# Mutating a nanobody against RecO

The target is the DNA repair protein RecO from the Parcubacteria group, possibly a single domain of it.

Target sequence: MLTIVLSRRDFREADQIISCYTKAKGKVELLARGVKKITSKNSAHLEPFSLVDIEIAPGKGIGHLTKVQPINYFSSIRNDLQKSLSAGYVVSLLDKILHVGEKDERIFELLFGWLEHLNFQFSIFNFQLLDGFIVKLLNCLGYDITQTGGLSLELKKDLELLKNSDWQVISECANQITGNDKLHQFIYNFLVERLERRVVDWVK

Starting nanobody, numbered sequentially rather than by an antibody scheme: DVQLQASGGGSVQAGGSLRLSCVASQNLDNRWAMGWYRQVPGSQRERVALIVLGITFYAGSVEGRFTISRDNAKNSIYLQMNNLKPEDSAVYYCRAFRRGDYWGQGTQVTVSS

This is the structural model for those sequences.
């Protein structure tokens, strides 16, 4: 099944738990046996934000990862420090806030499309790409930030652009968003309020 | 593929007006960014105006003088250029992008002193 790796954590001496966002089943956690062994060939395919095709076998409590076929490592992202940190932030955030077993193909397509845009060789990274991801994610979660009461006209136009535009448009327009240097802070505060939990600010 | 046909260029005196038109070969909805770029020989192409989702963006040098508009029924965008200055002289290109990136043929604008 088509899958993006969200995170990995140690389990026993040689194993890991892999958190994944699958197109078919949403978020799942899988046991990956022996991936910490020096002879493991699957470990390199399970780096965060990798696109992979996986097979799952039933297990006690959680499924077992049986096959990993790499599709896209997103090497251009990994060769750029800021893009790599941002992709790592995004998949870590999704791992933190999404519930296991809740399927939403819109979230998969959002994450996949964002990673593809970032991986494009000539794309320029800016923090509005992260702001845009968060605005679109909130909308998938049922929180339309553009409907917030008391928005200035300029702020509402900027939020509408982030919510509804494709990534290339956001990239090219971001530095010319009219005059609202508080846009990021509004998005961050909205996210924190809706999640009712601490998240690290992606603009640091 | 999308084909873009630009027209409406010409020569005017400083202080004059022109209206550029760009017609797309197929229906592009408002999620497509469409706009105008200009190039003087020996310089890089610069963005003049852009429209996407009914939101407009202008270069600072043309703000208040130029107006971009979009007519989806005619698959067209327009650039109304008022109070033209000699520095507005350039070849003007229309562009459309979303899932692809398409450029029209240029139309020459020449503003005399």
């Amino acid at each position: 099944m088509l899958t993006i790796v969200l995170s990995r954590r140690d389990f026993r001496e040689a194993d890991q738990i892999i958190s994944c966002y699958t197109k078919a089943k949403g978020k799942v956690e899988l046991l990956a046996r022996g991936v910490k062994k020096i002879t493991s060939k699957n470990s390199a395919h399970l780096e965060p934000f990798s696109l992979v095709d996986i097979e799952i076998a039933p297990g006690k409590g959680i499924g077992h990862l049986t096959k990993v076929q790499p599709i896209n490592y997103f090497s251009s992202i990994r060769n750029d420090l800021q893009k790599s940190l941002s992709a790592g932030y995004v998949v870590s955030l999704l791992d933190k806030i999404l519930h296991v077993g809740e399927k939403d193909e819109r979230i998969f397509e959002l994450l996949f499309g964002w990673l593809e845009h970032l991986n494009f060789q000539f794309s320029i990274f800016n923090f509005q790409l992260l702001d845009g991801f968060i605005v679109k994610l909130l909308n998938c979660l049922g929180y339309d930030i553009t409907q917030t009461g008391g928005l200035s006209l300029e702020l509402k136009k900027d939020l509408e652009l982030l919510k509804n535009s494709d990534w290339q448009v956001i990239s090219e327009c971001a530095n010319q968003i009219t005059g609202n240097d508080k846009l990021h802070q509004f998005i961050y505060n909205f996210l924190v309020e809706r999640l009712e939990r601490r998240v690290v600010d992606w603009v640091k | 593929d999308v084909q873009l046909q630009a027209s409406g260029g010409g020569s005017v005196q400083a202080g004059g007006s022109l209206r550029l038109s760009c017609v797309a070969s197929q229906n592009l909805d408002n999620r497509w960014a469409m706009g105008w770029y200009r190039q003087v020989p020996g310089s890089q192409r610069e963005r003049v105006a852009l429209i996407v989702l009914g939101i407009t963006f202008y270069a600072g040098s043309v703000e208040g003088r130029f107006t971009i508009s979009r007519d989806n029924a005619k698959n067209s965008i327009y650039l109304q250029m008022n109070n033209l200055k000699p520095e507005d002289s350039a070849v003007y290109y229309c562009r459309a992008f979303r899932r692809g990136d398409y450029w029209g043929q240029g139309t020459q604008v020449t503003v005399s002193s």

Nothing here is measured in an assay; every structure and every effect on binding is a model's prediction.

## 1. Binder positions 57 and 95

Would leucine in place of Phe57 in CDR2, with serine in place of Arg95 in CDR3, make the binder better? The starting design has no reliable placement on RecO, so neither old residue has known contacts.

Probably not; it looks worse. The candidate also fails to settle on a site, leaving no contacts to explain the decline.

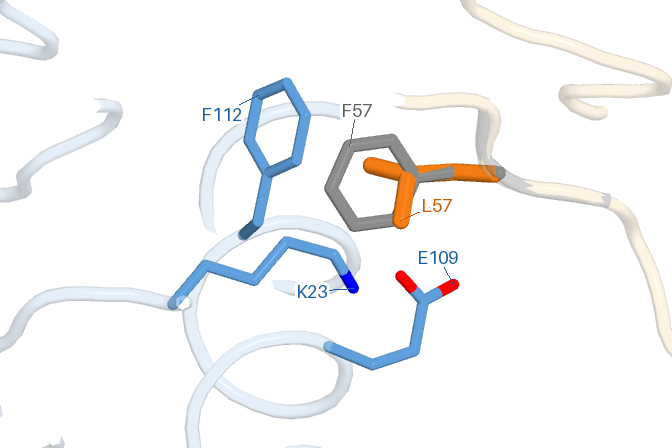
Leucine in place of Phe57 near target Lys23, Glu109 and Phe112, with the old binder overlaid on the new pose (old side chain gray, new orange, target blue). Each close-up shows one of several predicted models, with close polar atoms joined by dashes; the description keeps to bonds found in a majority of the models.

## 2. Binder positions 98 and 100

Is a candidate with tyrosine in place of Arg98 and glutamate in place of Gly100 worse at binding than the running best? Neither CDR3 residue has an identifiable partner in the starting design.

Yes, it is predicted to be worse. The loop becomes more negative, but without a dependable docking the cause stays unclear.

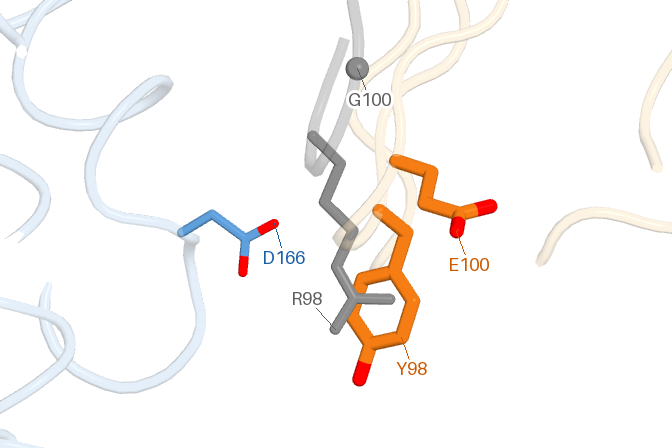
Tyrosine in place of Arg98 and glutamate in place of Gly100, with target Asp166.

## 3. Binder positions 55 and 97

Would glutamate in place of Ile55 in CDR2 and arginine in place of Phe97 in CDR3 be a step backward? What the old residues touch is uncertain.

Yes, predicted binding worsens. Two hydrophobic side chains become charged, and the binder still finds no convincing position.

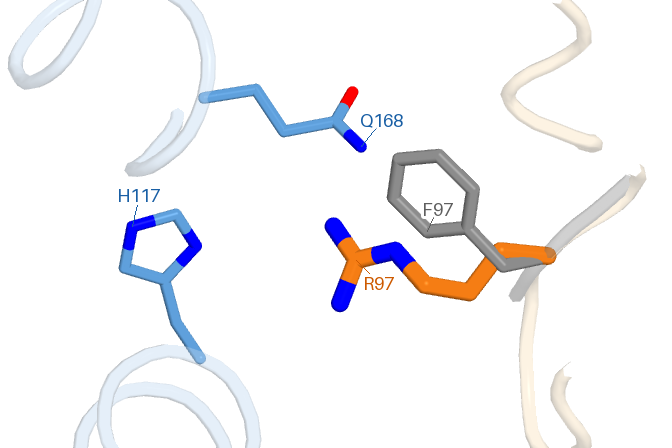
Arginine in place of Phe97, with target His117 and Gln168 and the old binder overlaid on the new pose.

## 4. Binder positions 33 and 95

How does the binder fare with tyrosine in place of Ala33 in CDR1 and lysine in place of Arg95 in CDR3? Again, no contacts can be assigned to the old residues.

It probably underperforms the starting design, which remains the running best. Its placement is unresolved, and neither mutation can be blamed separately.

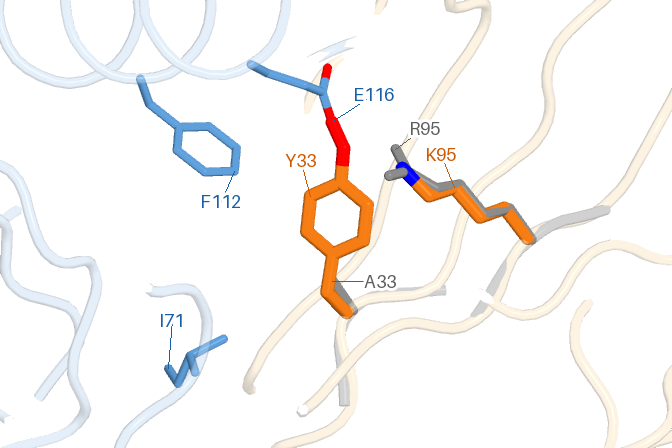
Tyrosine in place of Ala33 and lysine in place of Arg95 near target Ile71, Phe112 and Glu116, with the old binder overlaid on the new pose.

## 5. Binder positions 31 and 57

Would lysine in place of Arg31 in CDR1 and tyrosine in place of Phe57 in CDR2 make the binder better? Neither old residue has an established partner.

Probably, yes, and both mutations are carried forward. The nanobody now settles against a mostly helical patch. Tyr57 rests on target Leu161, Cys173 and Gln176, while Lys31 grazes target Asn164 and Val169. A ring with a hydroxyl may suit this partly hydrophobic, partly polar surface, although the credit belongs to the pair.

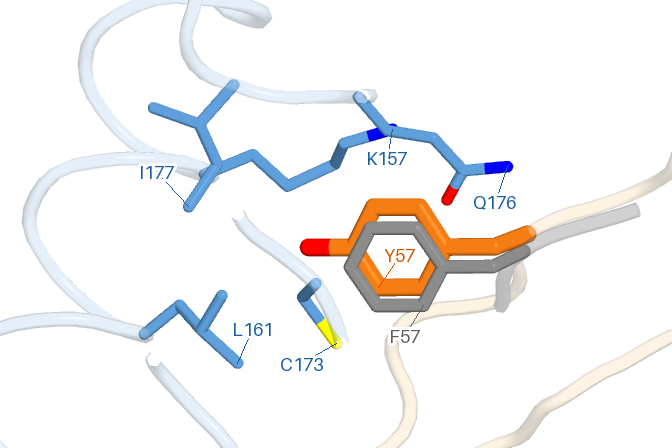
Tyrosine in place of Phe57 among target Lys157, Leu161, Cys173, Gln176 and Ile177.

## 6. Binder position 100

Is a candidate with tyrosine in place of Gly100 worse at binding than the running best? This CDR3 glycine only brushes target Gln168.

No, it is predicted to be better, and the mutation is kept. Tyr100 makes no lasting contact with RecO, so contacts do not explain the gain. Replacing a flexible glycine may steady the loop.

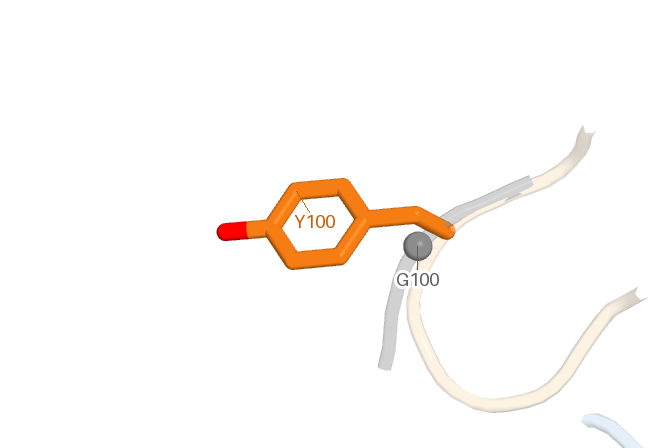
Tyrosine in place of Gly100, with no target residue close enough to draw.

## 7. Binder positions 56 and 101

Would isoleucine in place of Thr56 in CDR2 and serine in place of Asp101 in CDR3 be a step backward? Neither old residue consistently touches the target.

No, the model sees a step forward, and this candidate becomes the running best. The new residues also lack stable contacts, and binder Leu53 loses its contact with target Ser165. Removing a negative charge might help against an acidic patch, but the contacts offer no direct explanation, and neither mutation is tested alone.

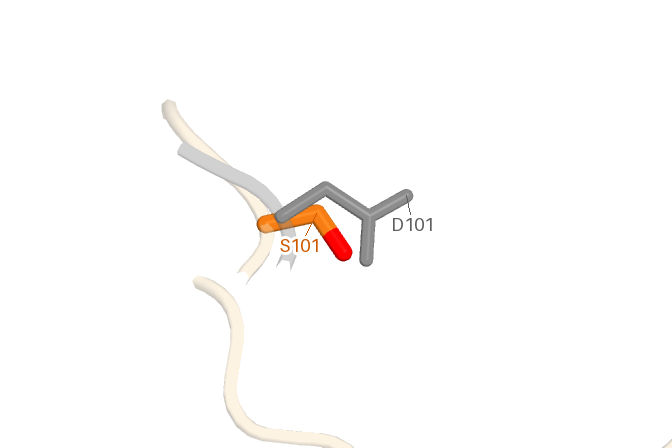
Serine in place of Asp101, with no target residue near enough to show.

## 8. Binder positions 58 and 95

How do phenylalanine in place of Tyr58 and serine in place of Arg95 affect the binder? Tyr58 in CDR2 skims target Gln176, and Arg95 in CDR3 now forms a salt bridge with target Glu172.

The candidate probably underperforms the running best by a wide margin. It no longer docks reliably. Losing the salt bridge is a plausible cause, though the missing hydroxyl at position 58 may contribute.

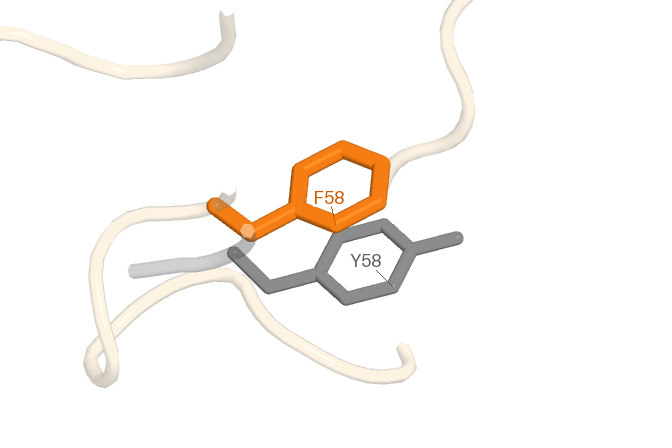
Phenylalanine in place of Tyr58, with no target residue within drawing range.

## 9. Binder position 33

Would glutamate in place of Ala33 make the binder better? This small CDR1 residue sits against target Val169.

Probably not; it looks far worse. The binder loses its defined placement. Glutamate likely brings too much bulk and an unwelcome charge to a hydrophobic contact, on a patch that already carries target Asp166 and Glu172.

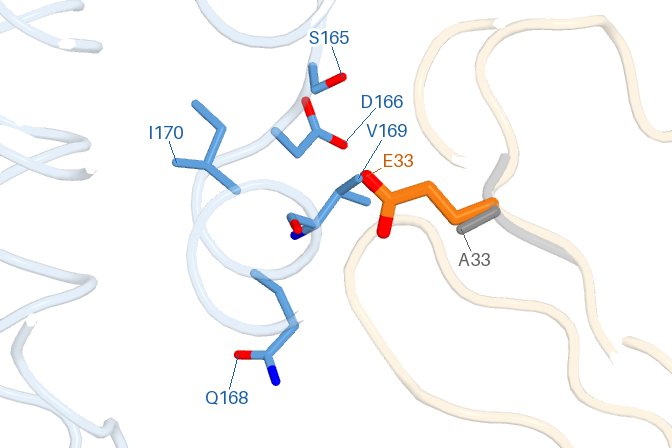
Glutamate in place of Ala33, overlaid on the earlier design's pose beside target Ser165, Asp166, Gln168, Val169 and Ile170.

## 10. Binder position 57

Is a candidate with histidine in place of Tyr57 worse at binding than the running best? The CDR2 tyrosine currently lies against target Cys173 and Gln176.

Yes, it is predicted to be far worse. His57 touches target Gln176 and Ile177 and hydrogen-bonds to the Gln176 backbone, while binder Leu50 and Val52 meet target Cys173 and Leu161, respectively. The smaller, more polar ring no longer covers Cys173 itself, and the added contacts apparently cannot compensate.

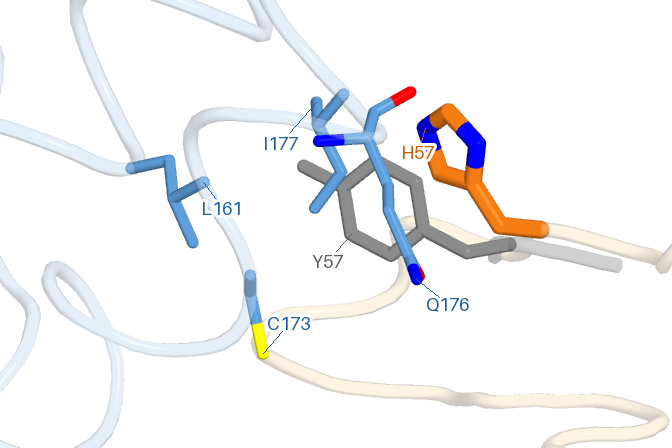
Histidine in place of Tyr57, with target Leu161, Cys173, Gln176 and Ile177.

## 11. Binder positions 95 and 98

Would proline in place of Arg95 and threonine in place of Arg98 be a step backward? These CDR3 arginines form salt bridges with target Glu172 and Asp166, respectively.

Yes, predicted binding worsens sharply. No trustworthy arrangement of the complex remains. Neither replacement can pair charges with an acid, and proline may also distort the base of the loop.

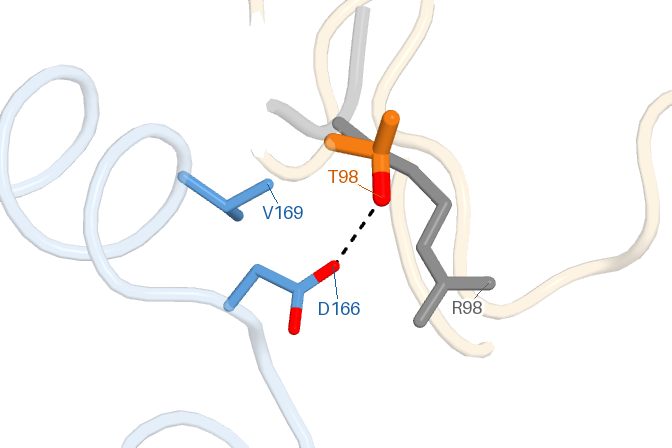
Threonine in place of Arg98, with target Asp166 and Val169.

## 12. Binder positions 50 and 98

How does a candidate with glycine in place of Leu50 and tyrosine in place of Arg98 compare with the running best? Leu50 in CDR2 lightly touches target Cys173, while Arg98 pairs with target Asp166.

It probably falls far short. The model cannot place it with confidence. Tyrosine removes the charge pairing and glycine may loosen CDR2, so either could be responsible.

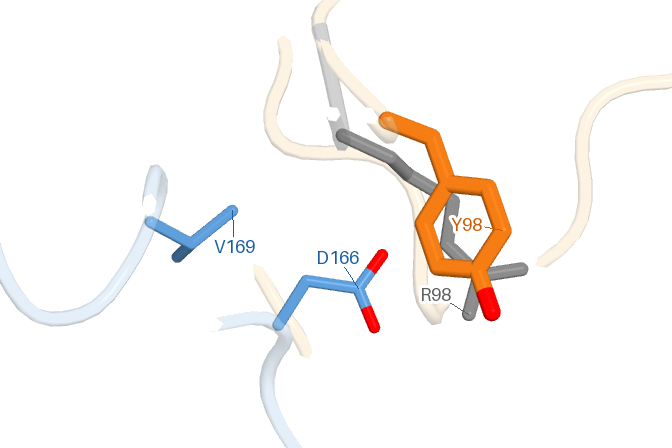
Tyrosine in place of Arg98, overlaid on the earlier design's pose near target Asp166 and Val169.

## 13. Binder position 53

Would phenylalanine in place of Leu53 make the binder better? This CDR2 leucine leans on target Asn164.

Probably not; it looks much worse. Phe53 keeps that contact and adds target Ser165, so lost contacts do not explain the drop. A large, rigid ring may fit poorly against this polar end of the helix.

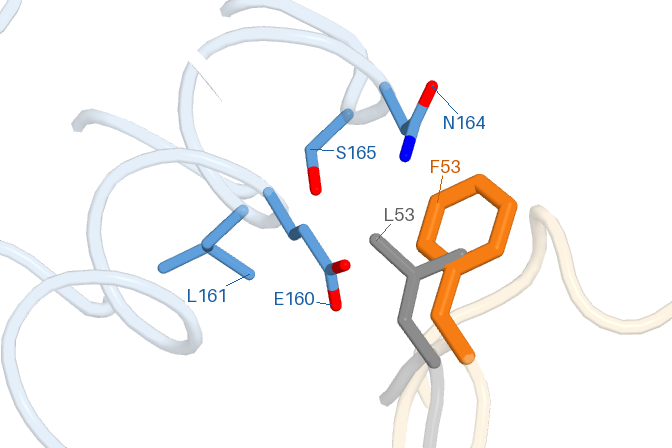
Phenylalanine in place of Leu53 beside target Glu160, Leu161, Asn164 and Ser165.

## 14. Binder positions 97 and 98

Is a candidate with leucine in place of Phe97 and tryptophan in place of Arg98 worse at binding than the running best? In CDR3, Phe97 spans target Gln168, Val169 and Glu172, and Arg98 bridges to target Asp166.

Yes, it is modelled as worse. Leu97 keeps the same partners, and Trp98 lies across target Ser165, Asp166 and Val169 without a salt bridge. Target Glu172 gains a hydrogen bond from binder Tyr37 and a salt bridge from binder Arg47, while binder Val52 takes over from Ile55 on target Leu161. These gains may partly offset the lost charge pair.

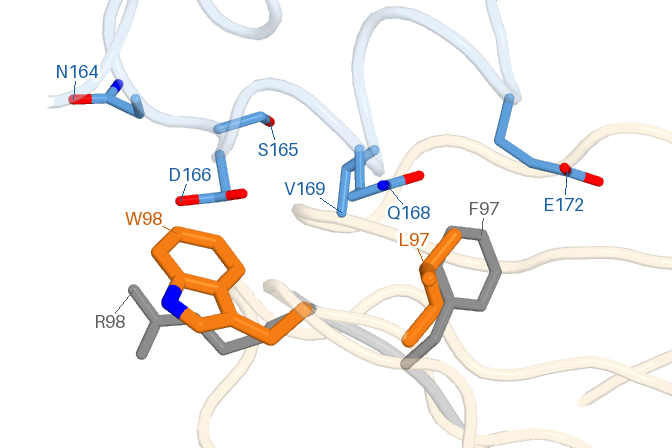
Leucine in place of Phe97 and tryptophan in place of Arg98, near target Ser165, Asp166, Gln168, Val169 and Glu172.

## 15. Binder position 98

Would leucine in place of Arg98, on its own, be a step backward? The arginine both rests against target Asp166 and pairs with its charge.

Yes, computed binding worsens greatly. Leu98 still touches Asp166 but cannot form a salt bridge. This isolated mutation suggests that the positive charge matters more than contact alone.

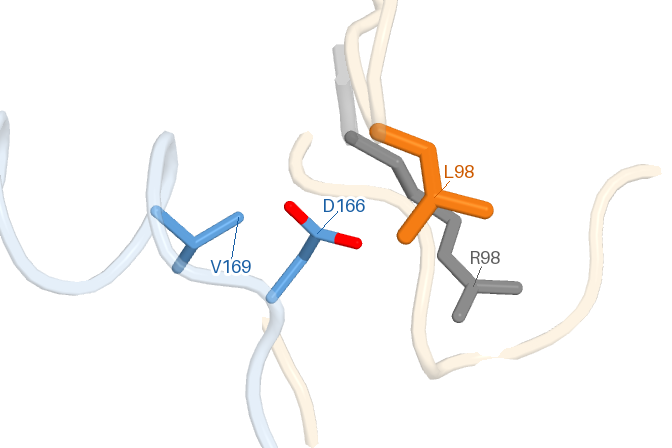
Leucine in place of Arg98, with target Asp166 and Val169.

## 16. Binder positions 97 and 98

How do proline in place of Phe97 and asparagine in place of Arg98 affect the binder? Together the old residues cover target Asp166, Gln168, Val169 and Glu172.

The candidate probably performs far below the running best. It has no dependable position on RecO. Losing the ring, losing the charge and constraining the CDR3 backbone could all contribute.

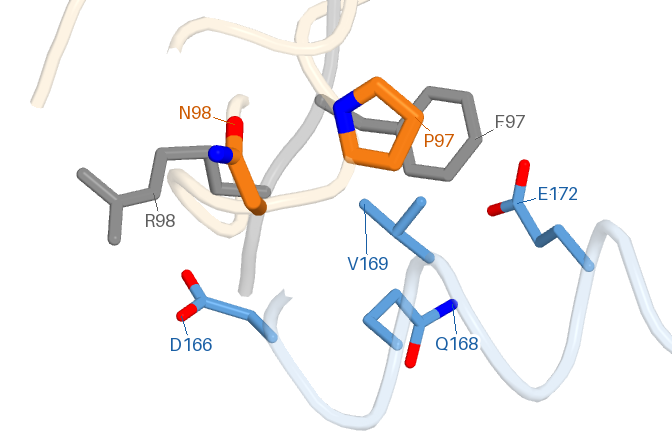
Proline in place of Phe97 and asparagine in place of Arg98, with target Asp166, Gln168, Val169 and Glu172.

## 17. Binder position 95

Would tyrosine in place of Arg95, the salt-bridge partner of target Glu172, make the binder better?

Probably not; it looks far worse. This mutation alone is enough to leave the docking uncertain. A bulky neutral ring seems unable to substitute for arginine's flexible reach and positive charge.

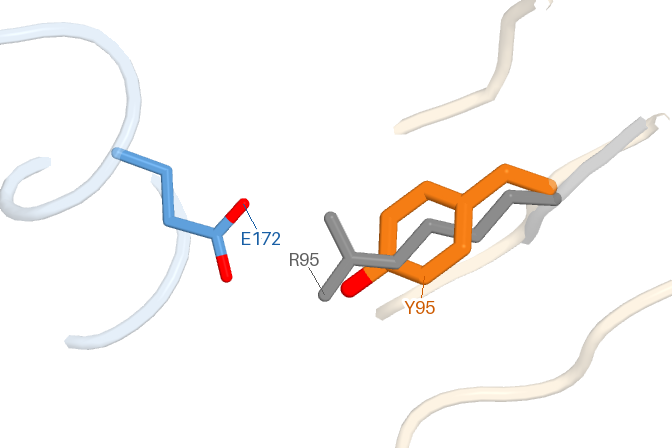
Tyrosine in place of Arg95, overlaid on the earlier design's pose beside target Glu172.

## 18. Binder position 57

Is a candidate with isoleucine in place of Tyr57 worse at binding than the running best? The tyrosine covers target Cys173 and Gln176.

Yes, it is expected to be much worse. Ile57 meets target Ile177 instead. Binder Leu53, Ile55 and Arg99 gain contacts with target Leu161, Ile177 and Asp166, respectively, but binder Ala33 leaves target Val169. As with histidine, the interface rearranges, suggesting that tyrosine's larger ring helps seat the binder.

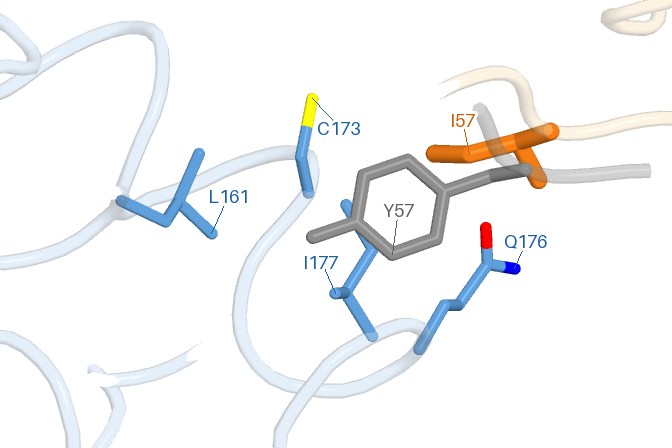
Isoleucine in place of Tyr57, with target Leu161, Cys173, Gln176 and Ile177.

## What RecO wants from a binder

The overall best is candidate 7, which carries Lys31, Ile56, Tyr57, Tyr100 and Ser101. It is predicted to bind far better than the start, with moderate confidence in the modelled interface.

Final sequence: DVQLQASGGGSVQAGGSLRLSCVASQNLDNKWAMGWYRQVPGSQRERVALIVLGIIYYAGSVEGRFTISRDNAKNSIYLQMNNLKPEDSAVYYCRAFRRYSYWGQGTQVTVSS

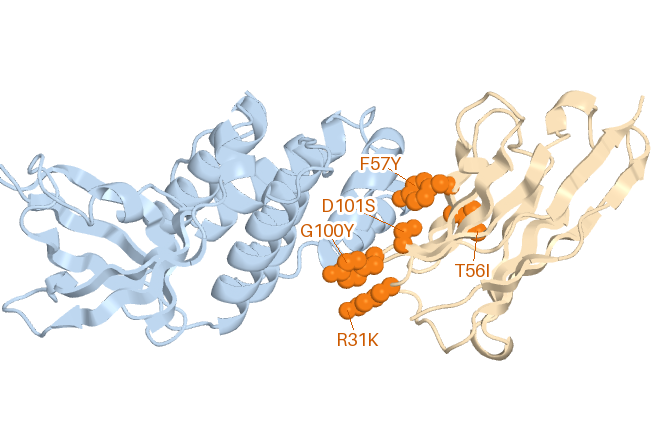
The whole final complex, with the target pale blue, the binder pale orange and side chains that differ from the start as orange spheres.

The predictions favor a binder that covers the hydrophobic patch of target Leu161, Val169 and Cys173 while pairing with the acids beside it. In CDR3, that means long, positive side chains: Arg95 for target Glu172 and Arg98 for target Asp166. Between them, Phe97 supplies a hydrophobic contact with target Val169, though its contribution is never isolated.

The predictions also favor tyrosine at binder position 57 against target Cys173 and Gln176, a small nonpolar residue at position 33 against target Val169, and leucine over phenylalanine at position 53 beside target Asn164. Binder Val52 adds contact with target Val169, binder Ile55 lies on target Lys157 and Leu161, and framework Arg47 hydrogen-bonds to the backbone of target Glu172. Tyrosine is favored over glycine at binder position 100 even without a lasting contact.

The changes the predictions warn against are neutralizing Arg95 or Arg98, putting an acid at position 33, enlarging Leu53 and shrinking Tyr57, even when the replacement brings new contacts.